Q: The target is phosphoenolpyruvate--glycerone phosphotransferase from Bacilli: MSDLGIVIVSHSKGIASGIGDLLAEVAKDVAITSVGGHEDGGIGTSFDQVQMVVDQNPKSHLLAFFDLGSARMNLEMVADFTDKELSIMQVPIVEGAYTAAALIQAGVDKEAILQQLSELEIKK

The starting nanobody, numbered sequentially like the target, is: EVQLVESGGGLVQPGRSLTLSCAASGFTFPPEMMGWYRQAPGKQRELVAAIQGSSPRYADSVKGRFTISRDNAKNSIYLQMNSLRPEDTALYYCAADSGFEIDLYWGQGTQVTVSS

Structure prediction before any mutation:
Amino acid sequence: MSDLGIVIVSHSKGIASGIGDLLAEVAKDVAITSVGGHEDGGIGTSFDQVQMVVDQNPKSHLLAFFDLGSARMNLEMVADFTDKELSIMQVPIVEGAYTAAALIQAGVDKEAILQQLSELEIKK
Amino acid sequence: EVQLVESGGGLVQPGRSLTLSCAASGFTFPPEMMGWYRQAPGKQRELVAAIQGSSPRYADSVKGRFTISRDNAKNSIYLQMNSLRPEDTALYYCAADSGFEIDLYWGQGTQVTVSS
Repeated sequence: MSDLGIVIVSHSKGIASGIGDLLAEVAKDVAITSVGGHEDGGIGTSFDQVQMVVDQNPKSHLLAFFDLGSARMNLEMVADFTDKELSIMQVPIVEGAYTAAALIQAGVDKEAILQQLSELEIKK
Repeated sequence: EVQLVESGGGLVQPGRSLTLSCAASGFTFPPEMMGWYRQAPGKQRELVAAIQGSSPRYADSVKGRFTISRDNAKNSIYLQMNSLRPEDTALYYCAADSGFEIDLYWGQGTQVTVSS
């Protein structure tokens, strides 16, 4: 069985929790942790909160989805410190996370999941 | 229009130092987070150092050797690179949080080559 989990990082607490709720609908057995906003309740991301939700996820291989650039920067920095495998996905946060959660729930292996997610990749 | 302009790259010997500069202009609001990425030939672009407000963070590979700093009056960030190694050879990019987009604003890059 895949040892995959999902991490959601948004600039908004409400967006992060809402995506988590959406994913729970299709993926009851998938380990999903999410965080959004700054510690003071404002819009933004926090390195410490991102590190916390990576560490709190019980899985050793994490697919991370984010909405905006500073979330990406914080995820990339956390990836450097964690002993977990962290794959940071440049895909639309809702569609990407939903697709990954559904596929993990269905028992699809990591390589096939990554292949399907690559079709959603956002190019700049 | 938003512009990020890097400078300070060059050819240096191992163990020497360089300072990179990045001047930012054209932002409607000051970016919360800015940083330095690098891309070695045939490698993926990687985050080297970032500063959020006044809080710097570093990749493990450069911690203790590189220092990022920010001058808000000049809307600029800097990367002091000490004890340079051949594996630091890369094109160094300045990046800034867009605030409203999934991707970042990027500079054109400045080449750093560390070779004996």

A: All structures and changes in binding here are computed, not measured.

Q: Does Leu104→Asp in the binder's CDR3 raise, lower or preserve binding?

A: It is predicted to preserve it. Leu104 rests against target Gly69 and Met73. Aspartate keeps Gly69 but trades Met73 for a salt bridge to target Arg72, apparently an even exchange. The starting design remains the template, the best so far.

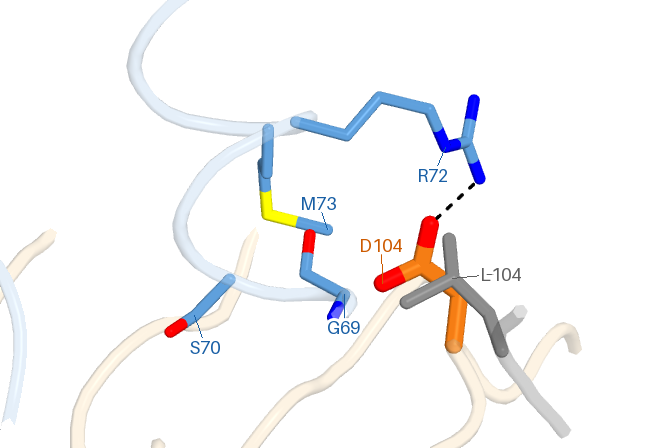
Leu104→Asp, with the old side chain gray, the new one orange, and target Gly69, Ser70, Arg72 and Met73 blue. In every panel, a dashed line is a polar contact in that particular model; the text follows the consensus of the predictions, so the two can differ.

Q: What is the consequence of Ala59→Lys in CDR2?

A: Enhanced predicted binding. Alanine only grazes target Met77 and Asp80, whereas the long, positive lysine forms a salt bridge with Asp80, a likely source of the gain. Binder Gln52 also gains a hydrogen bond to target Asn74. This variant becomes the template.

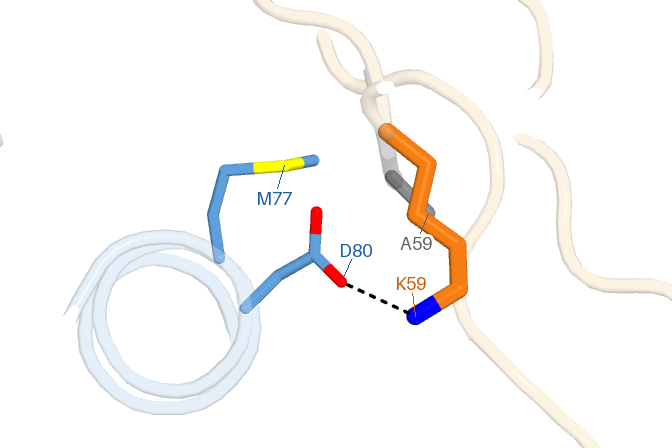
Ala59→Lys beside target Met77 and Asp80.

Q: Is Ile102→Arg in CDR3 predicted to strengthen or weaken binding?

A: Neither; predicted binding stays about the same. Isoleucine lies against target Phe66, Gln90 and Ile122. Arginine retains Phe66 and Ile122 and hydrogen-bonds to the Phe66 and Val91 backbones. Binder Asp103 loses its salt bridge to target Arg72, perhaps cancelling the benefit. Ile102 stays.

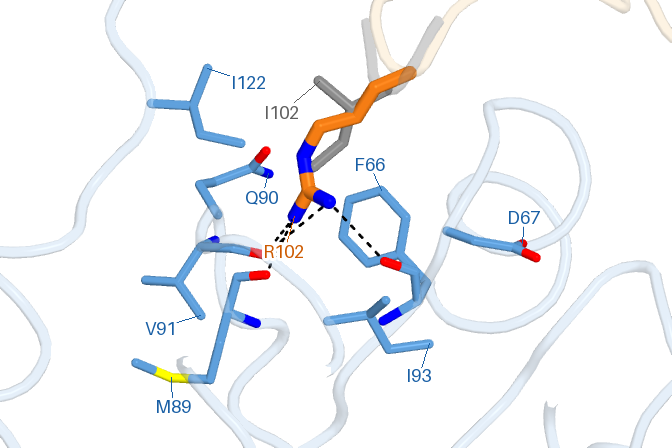
Ile102→Arg among target Phe66, Gln90, Val91 and Ile122.

Q: Does Asp97→Trp in CDR3 do anything to binding at all?

A: Yes, it greatly weakens predicted binding. Aspartate sits against target Gly69 and Ser70, hydrogen-bonding to the Ser70 backbone. The variant cannot be placed reliably, so its contacts are unknown, but tryptophan may be too bulky here. The template is unchanged.

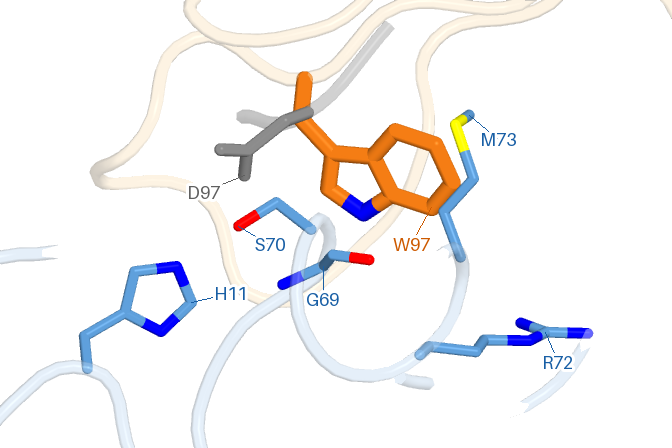
Asp97→Trp near target His11, Gly69, Ser70 and Met73.

Q: Does Gly35→Leu + Asp97→Asn raise, lower or preserve binding?

A: It sharply lowers computed binding and is dropped. Gly35 in CDR1 just brushes target Met73, while binder Asp97 holds the target's Ser70 backbone. No dependable model of the complex emerges. Leucine might crowd a space that suits glycine, but this variant cannot separate the two substitutions.

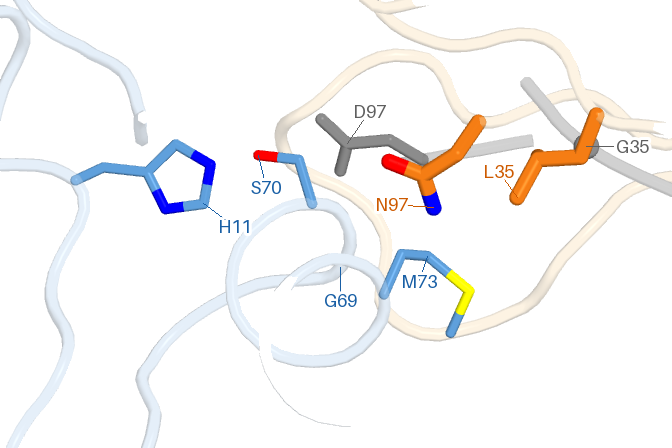
Gly35→Leu + Asp97→Asn with target His11, Gly69, Ser70 and Met73.

Q: What follows from Met33→Val + Gln52→Glu + Lys59→Ala + Ile102→Ala?

A: Reduced predicted binding, so the template stands. These positions span all three CDRs. Met33 touches target Ser70, Met73 and Asn74; Gln52 hydrogen-bonds to target Thr45 and Asn74; Lys59 pairs with target Asp80; and Ile102 covers the target's Phe66 patch. Shortening three side chains and adding a negative charge could disturb any of these, but the new binding geometry is uncertain.

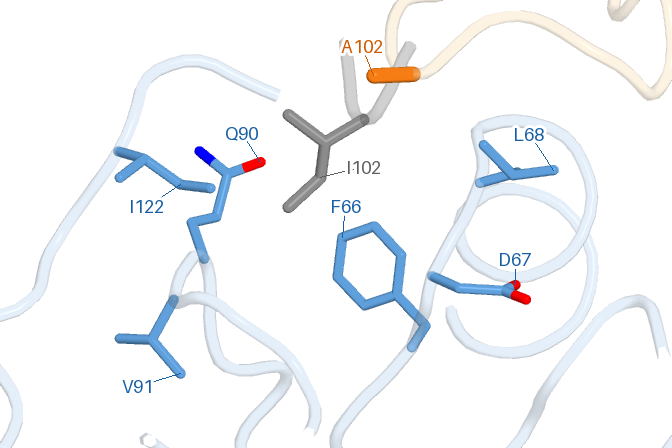
Ile102→Ala near target Phe66, Gln90 and Ile122.

Q: Should Ala50→Tyr + Ile102→Tyr strengthen or weaken binding?

A: It is predicted to strengthen it, and both enter the template. Ala50 in CDR2 scarcely reaches target Met77. Tyrosine spreads across Met73, Asn74 and Met77 and hydrogen-bonds to Asn74, suiting a greasy helix face with a polar spot. Tyr102 keeps isoleucine's partners and adds a backbone hydrogen bond to target Gly69.

Elsewhere, binder Asp60 no longer sits near the like charge of target Asp80, while binder Met33 and Asp97 lose packing on target Asn74 and Gly69, respectively. This variant cannot apportion the credit.

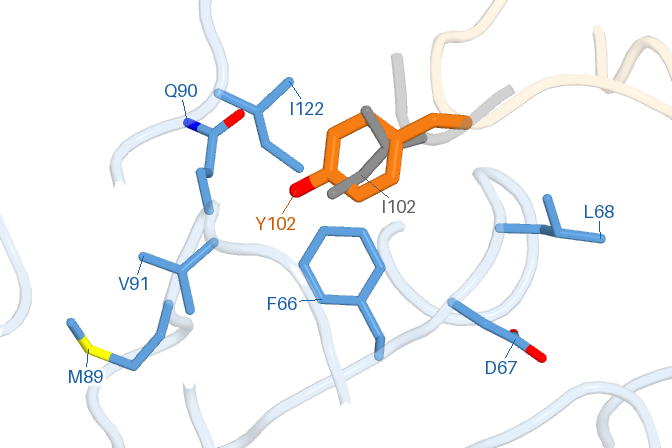
Ile102→Tyr with target Phe66, Gln90 and Ile122.

Q: Does Tyr58→Ile in CDR2 do anything?

A: Not really, it is neutral in the prediction. Either side chain only skims target Met77 and Phe81, so little seems to be at stake. The template keeps Tyr58.

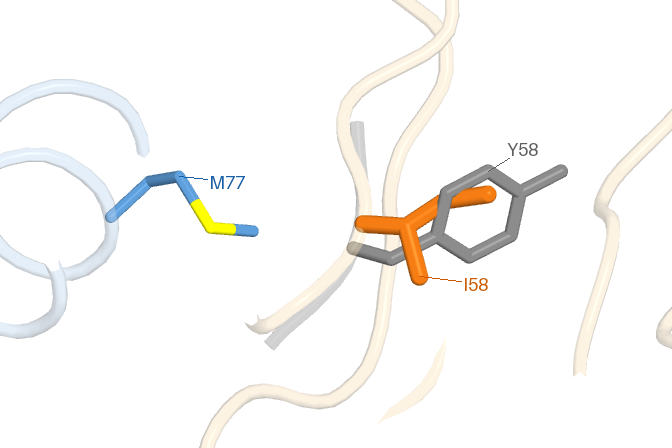
Tyr58→Ile beside target Met77.

Q: Does Phe29→Ser + Ser55→Arg + Arg57→Gln + Tyr58→Ile raise, lower or preserve binding?

A: It raises predicted binding, and all four are carried forward. In CDR2, the salt bridge to target Asp48 passes from position 57 to Arg55, where serine had no stable contact. Gln57 still lies against target Phe47 and Met77. Binder position 29 stays off the interface and 58 stays marginal.

Binder Phe100 gains contact with target Ile43, while Tyr102 loses target Phe66 and its Gly69 hydrogen bond. The relocated bridge may explain the gain, though it is not tested alone.

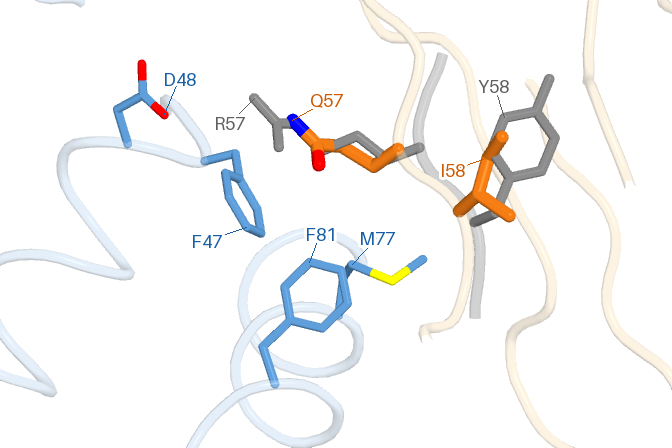
Arg57→Gln + Tyr58→Ile with target Phe47, Asp48, Met77 and Phe81.

Q: What is the consequence of Gln52→Thr + Tyr102→Met?

A: Reduced modelled binding; neither is kept. Gln52 hydrogen-bonds to the target's Thr45 backbone and Asn74, which the shorter threonine seems unable to reach. Met102 touches target Phe66, Gln90 and Ile122, where this template's tyrosine touches Leu68. Binder Asp103 gains a hydrogen bond to target Gln90, and binder Tyr37 loses target Met73. Losing glutamine's bonds is a plausible but unproven cause.

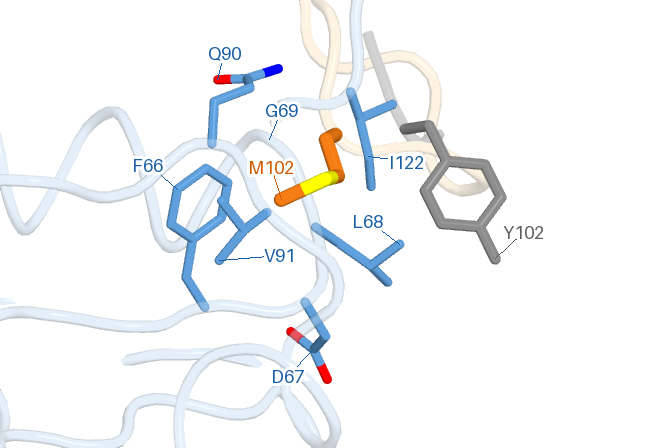
Tyr102→Met among target Phe66, Leu68, Gln90 and Ile122.

Q: Is Gly99→Asp in CDR3 expected to strengthen or weaken binding?

A: Neither; predicted binding hardly moves. Glycine grazes target His11 and Leu68, and aspartate finds no lasting partner. Binder Asp97 loses its hydrogen bond to target Ser70 without evident cost. Gly99 stays.

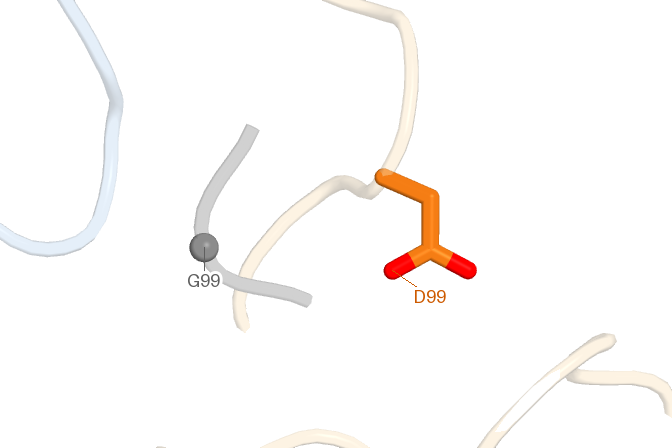
Gly99→Asp, with the old binder laid onto the new pose and no target residue close enough to draw.

Q: Does Gly35→Ser + Asp103→Leu change binding at all?

A: Yes, it is predicted to weaken it, so the template stands. Ser35 meets target Met73 more fully than glycine, and Leu103 in CDR3 adds target Lys123 to aspartate's Lys124 contact. However, binder Phe100 loses target Ile43, and binder Glu101 loses its backbone bond to target Gly69. Those losses, or removing a negative charge beside lysines, may outweigh the added packing.

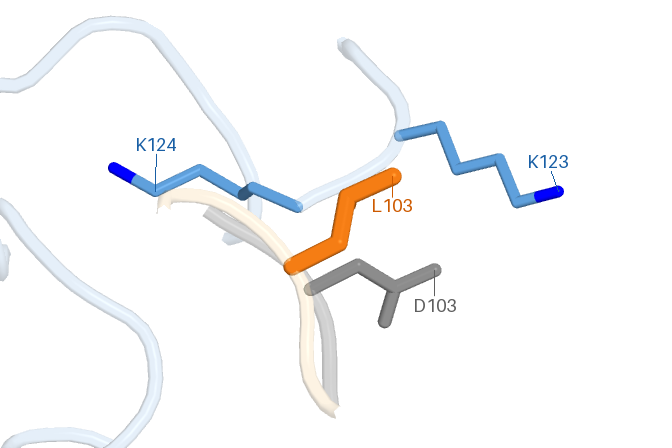
Asp103→Leu beside target Lys123 and Lys124.

Q: Does Asp97→Asn alone raise, lower or preserve binding?

A: It raises computed binding and joins the template. Asparagine, similar in size but uncharged, keeps the target Gly69 contact and Ser70 backbone bond, with less packing on Ser70. Binder Tyr102 regains target Phe66 and its Gly69 bond, while binder Tyr37 and Phe100 lose target Met73 and Ile43, respectively.

A neutral amide may be easier to bury here. The result also points to Leu35 as the trouble in the earlier pair, although that template was different.

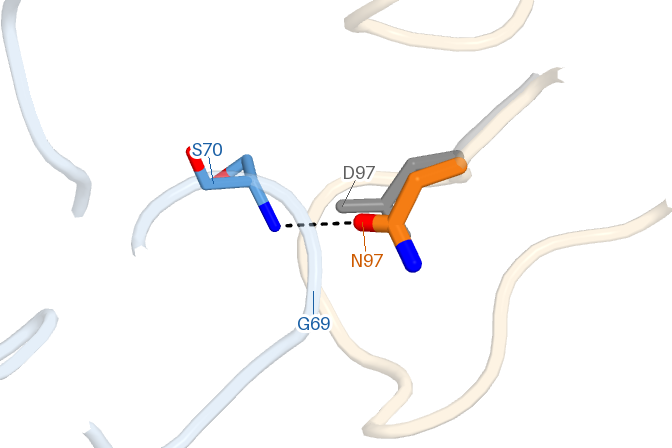
Asp97→Asn beside target Gly69 and Ser70.

Q: What follows from Tyr50→Ala?

A: Greatly reduced predicted binding. Tyrosine's packing across target Met73, Asn74 and Met77 and its Asn74 hydrogen bond give way to a faint touch on Met77. This single substitution marks Tyr50 as a major contributor, and it stays.

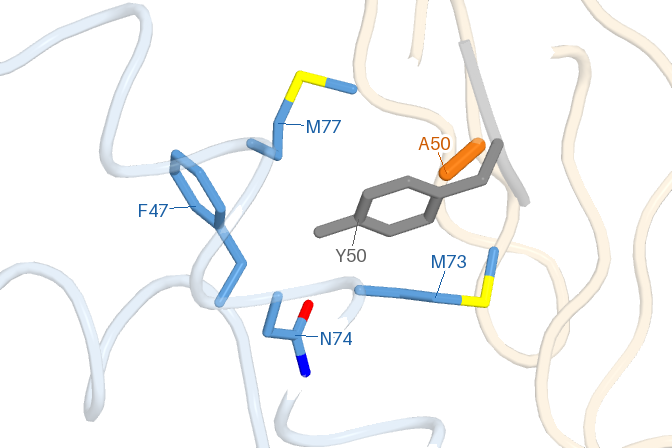
Tyr50→Ala with target Phe47, Met73, Asn74 and Met77.

Q: Is Leu104→Trp predicted to strengthen or weaken binding?

A: It is predicted to weaken it. Tryptophan keeps target Gly69 and Met73 and adds Arg72, and binder Tyr37 regains Met73. But binder Asn97 loses its bond to target Ser70, and Tyr102 exchanges target Phe66 and the Gly69 bond for Leu68. The large ring may unseat CDR3. Leu104 stays.

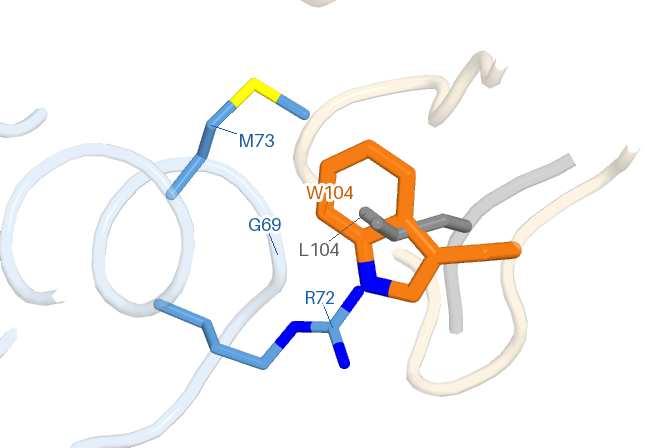
Leu104→Trp against target Gly69, Arg72 and Met73.

Q: Does Tyr102→Ala do anything to binding?

A: Yes, it weakens predicted binding, so Tyr102 stays. Alanine retains the backbone bond to target Gly69 but loses Phe66 and Ile122, and binder Asn97 loses its bond to target Ser70. This patch appears to need a substantial side chain.

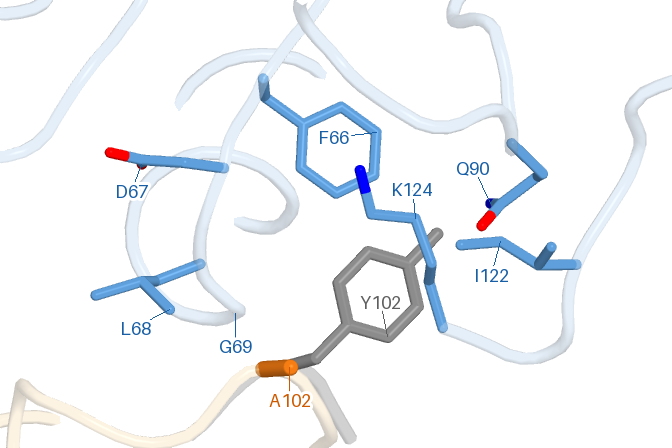
Tyr102→Ala near target Phe66, Gly69 and Ile122.

Q: Which design is best overall?

A: The template carrying Phe29→Ser + Ala50→Tyr + Ser55→Arg + Arg57→Gln + Tyr58→Ile + Ala59→Lys + Asp97→Asn + Ile102→Tyr. It is predicted to bind far better than the start, with a confidently modelled interface.

Its sequence is: EVQLVESGGGLVQPGRSLTLSCAASGFTSPPEMMGWYRQAPGKQRELVAYIQGSRPQIKDSVKGRFTISRDNAKNSIYLQMNSLRPEDTALYYCAANSGFEYDLYWGQGTQVTVSS

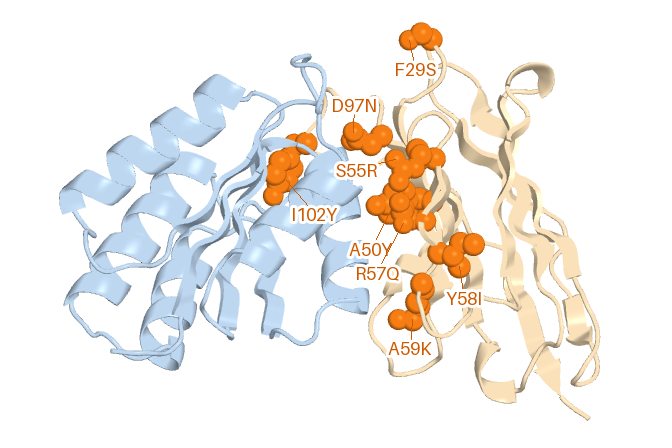
The final complex, with the target pale blue, the binder pale orange and side chains that differ from the start as orange spheres.

Q: What does this target want from a binder?

A: The predictions favor covering the target's Met73 and Met77 helix face with binder Tyr50, supported by Met33, Leu47 and Leu104, while Tyr50 and Gln52 hydrogen-bond to target Asn74. Around that core, they favor positive side chains facing target acids: Lys59 for Asp80 and, less certainly, Arg55 for Asp48.

In CDR3, they favor a compact, neutral Asn97 at the target's Ser70 backbone, backbone bonds from positions 101 and 102 to target Gly69, and a sizeable residue at 102 against target Phe66 and Ile122. They disfavor alanine at 50 or 102, tryptophan at 97 or 104, and probably bulk at 35 or shortening Gln52. Extra contacts seem to help little when they cost existing ones.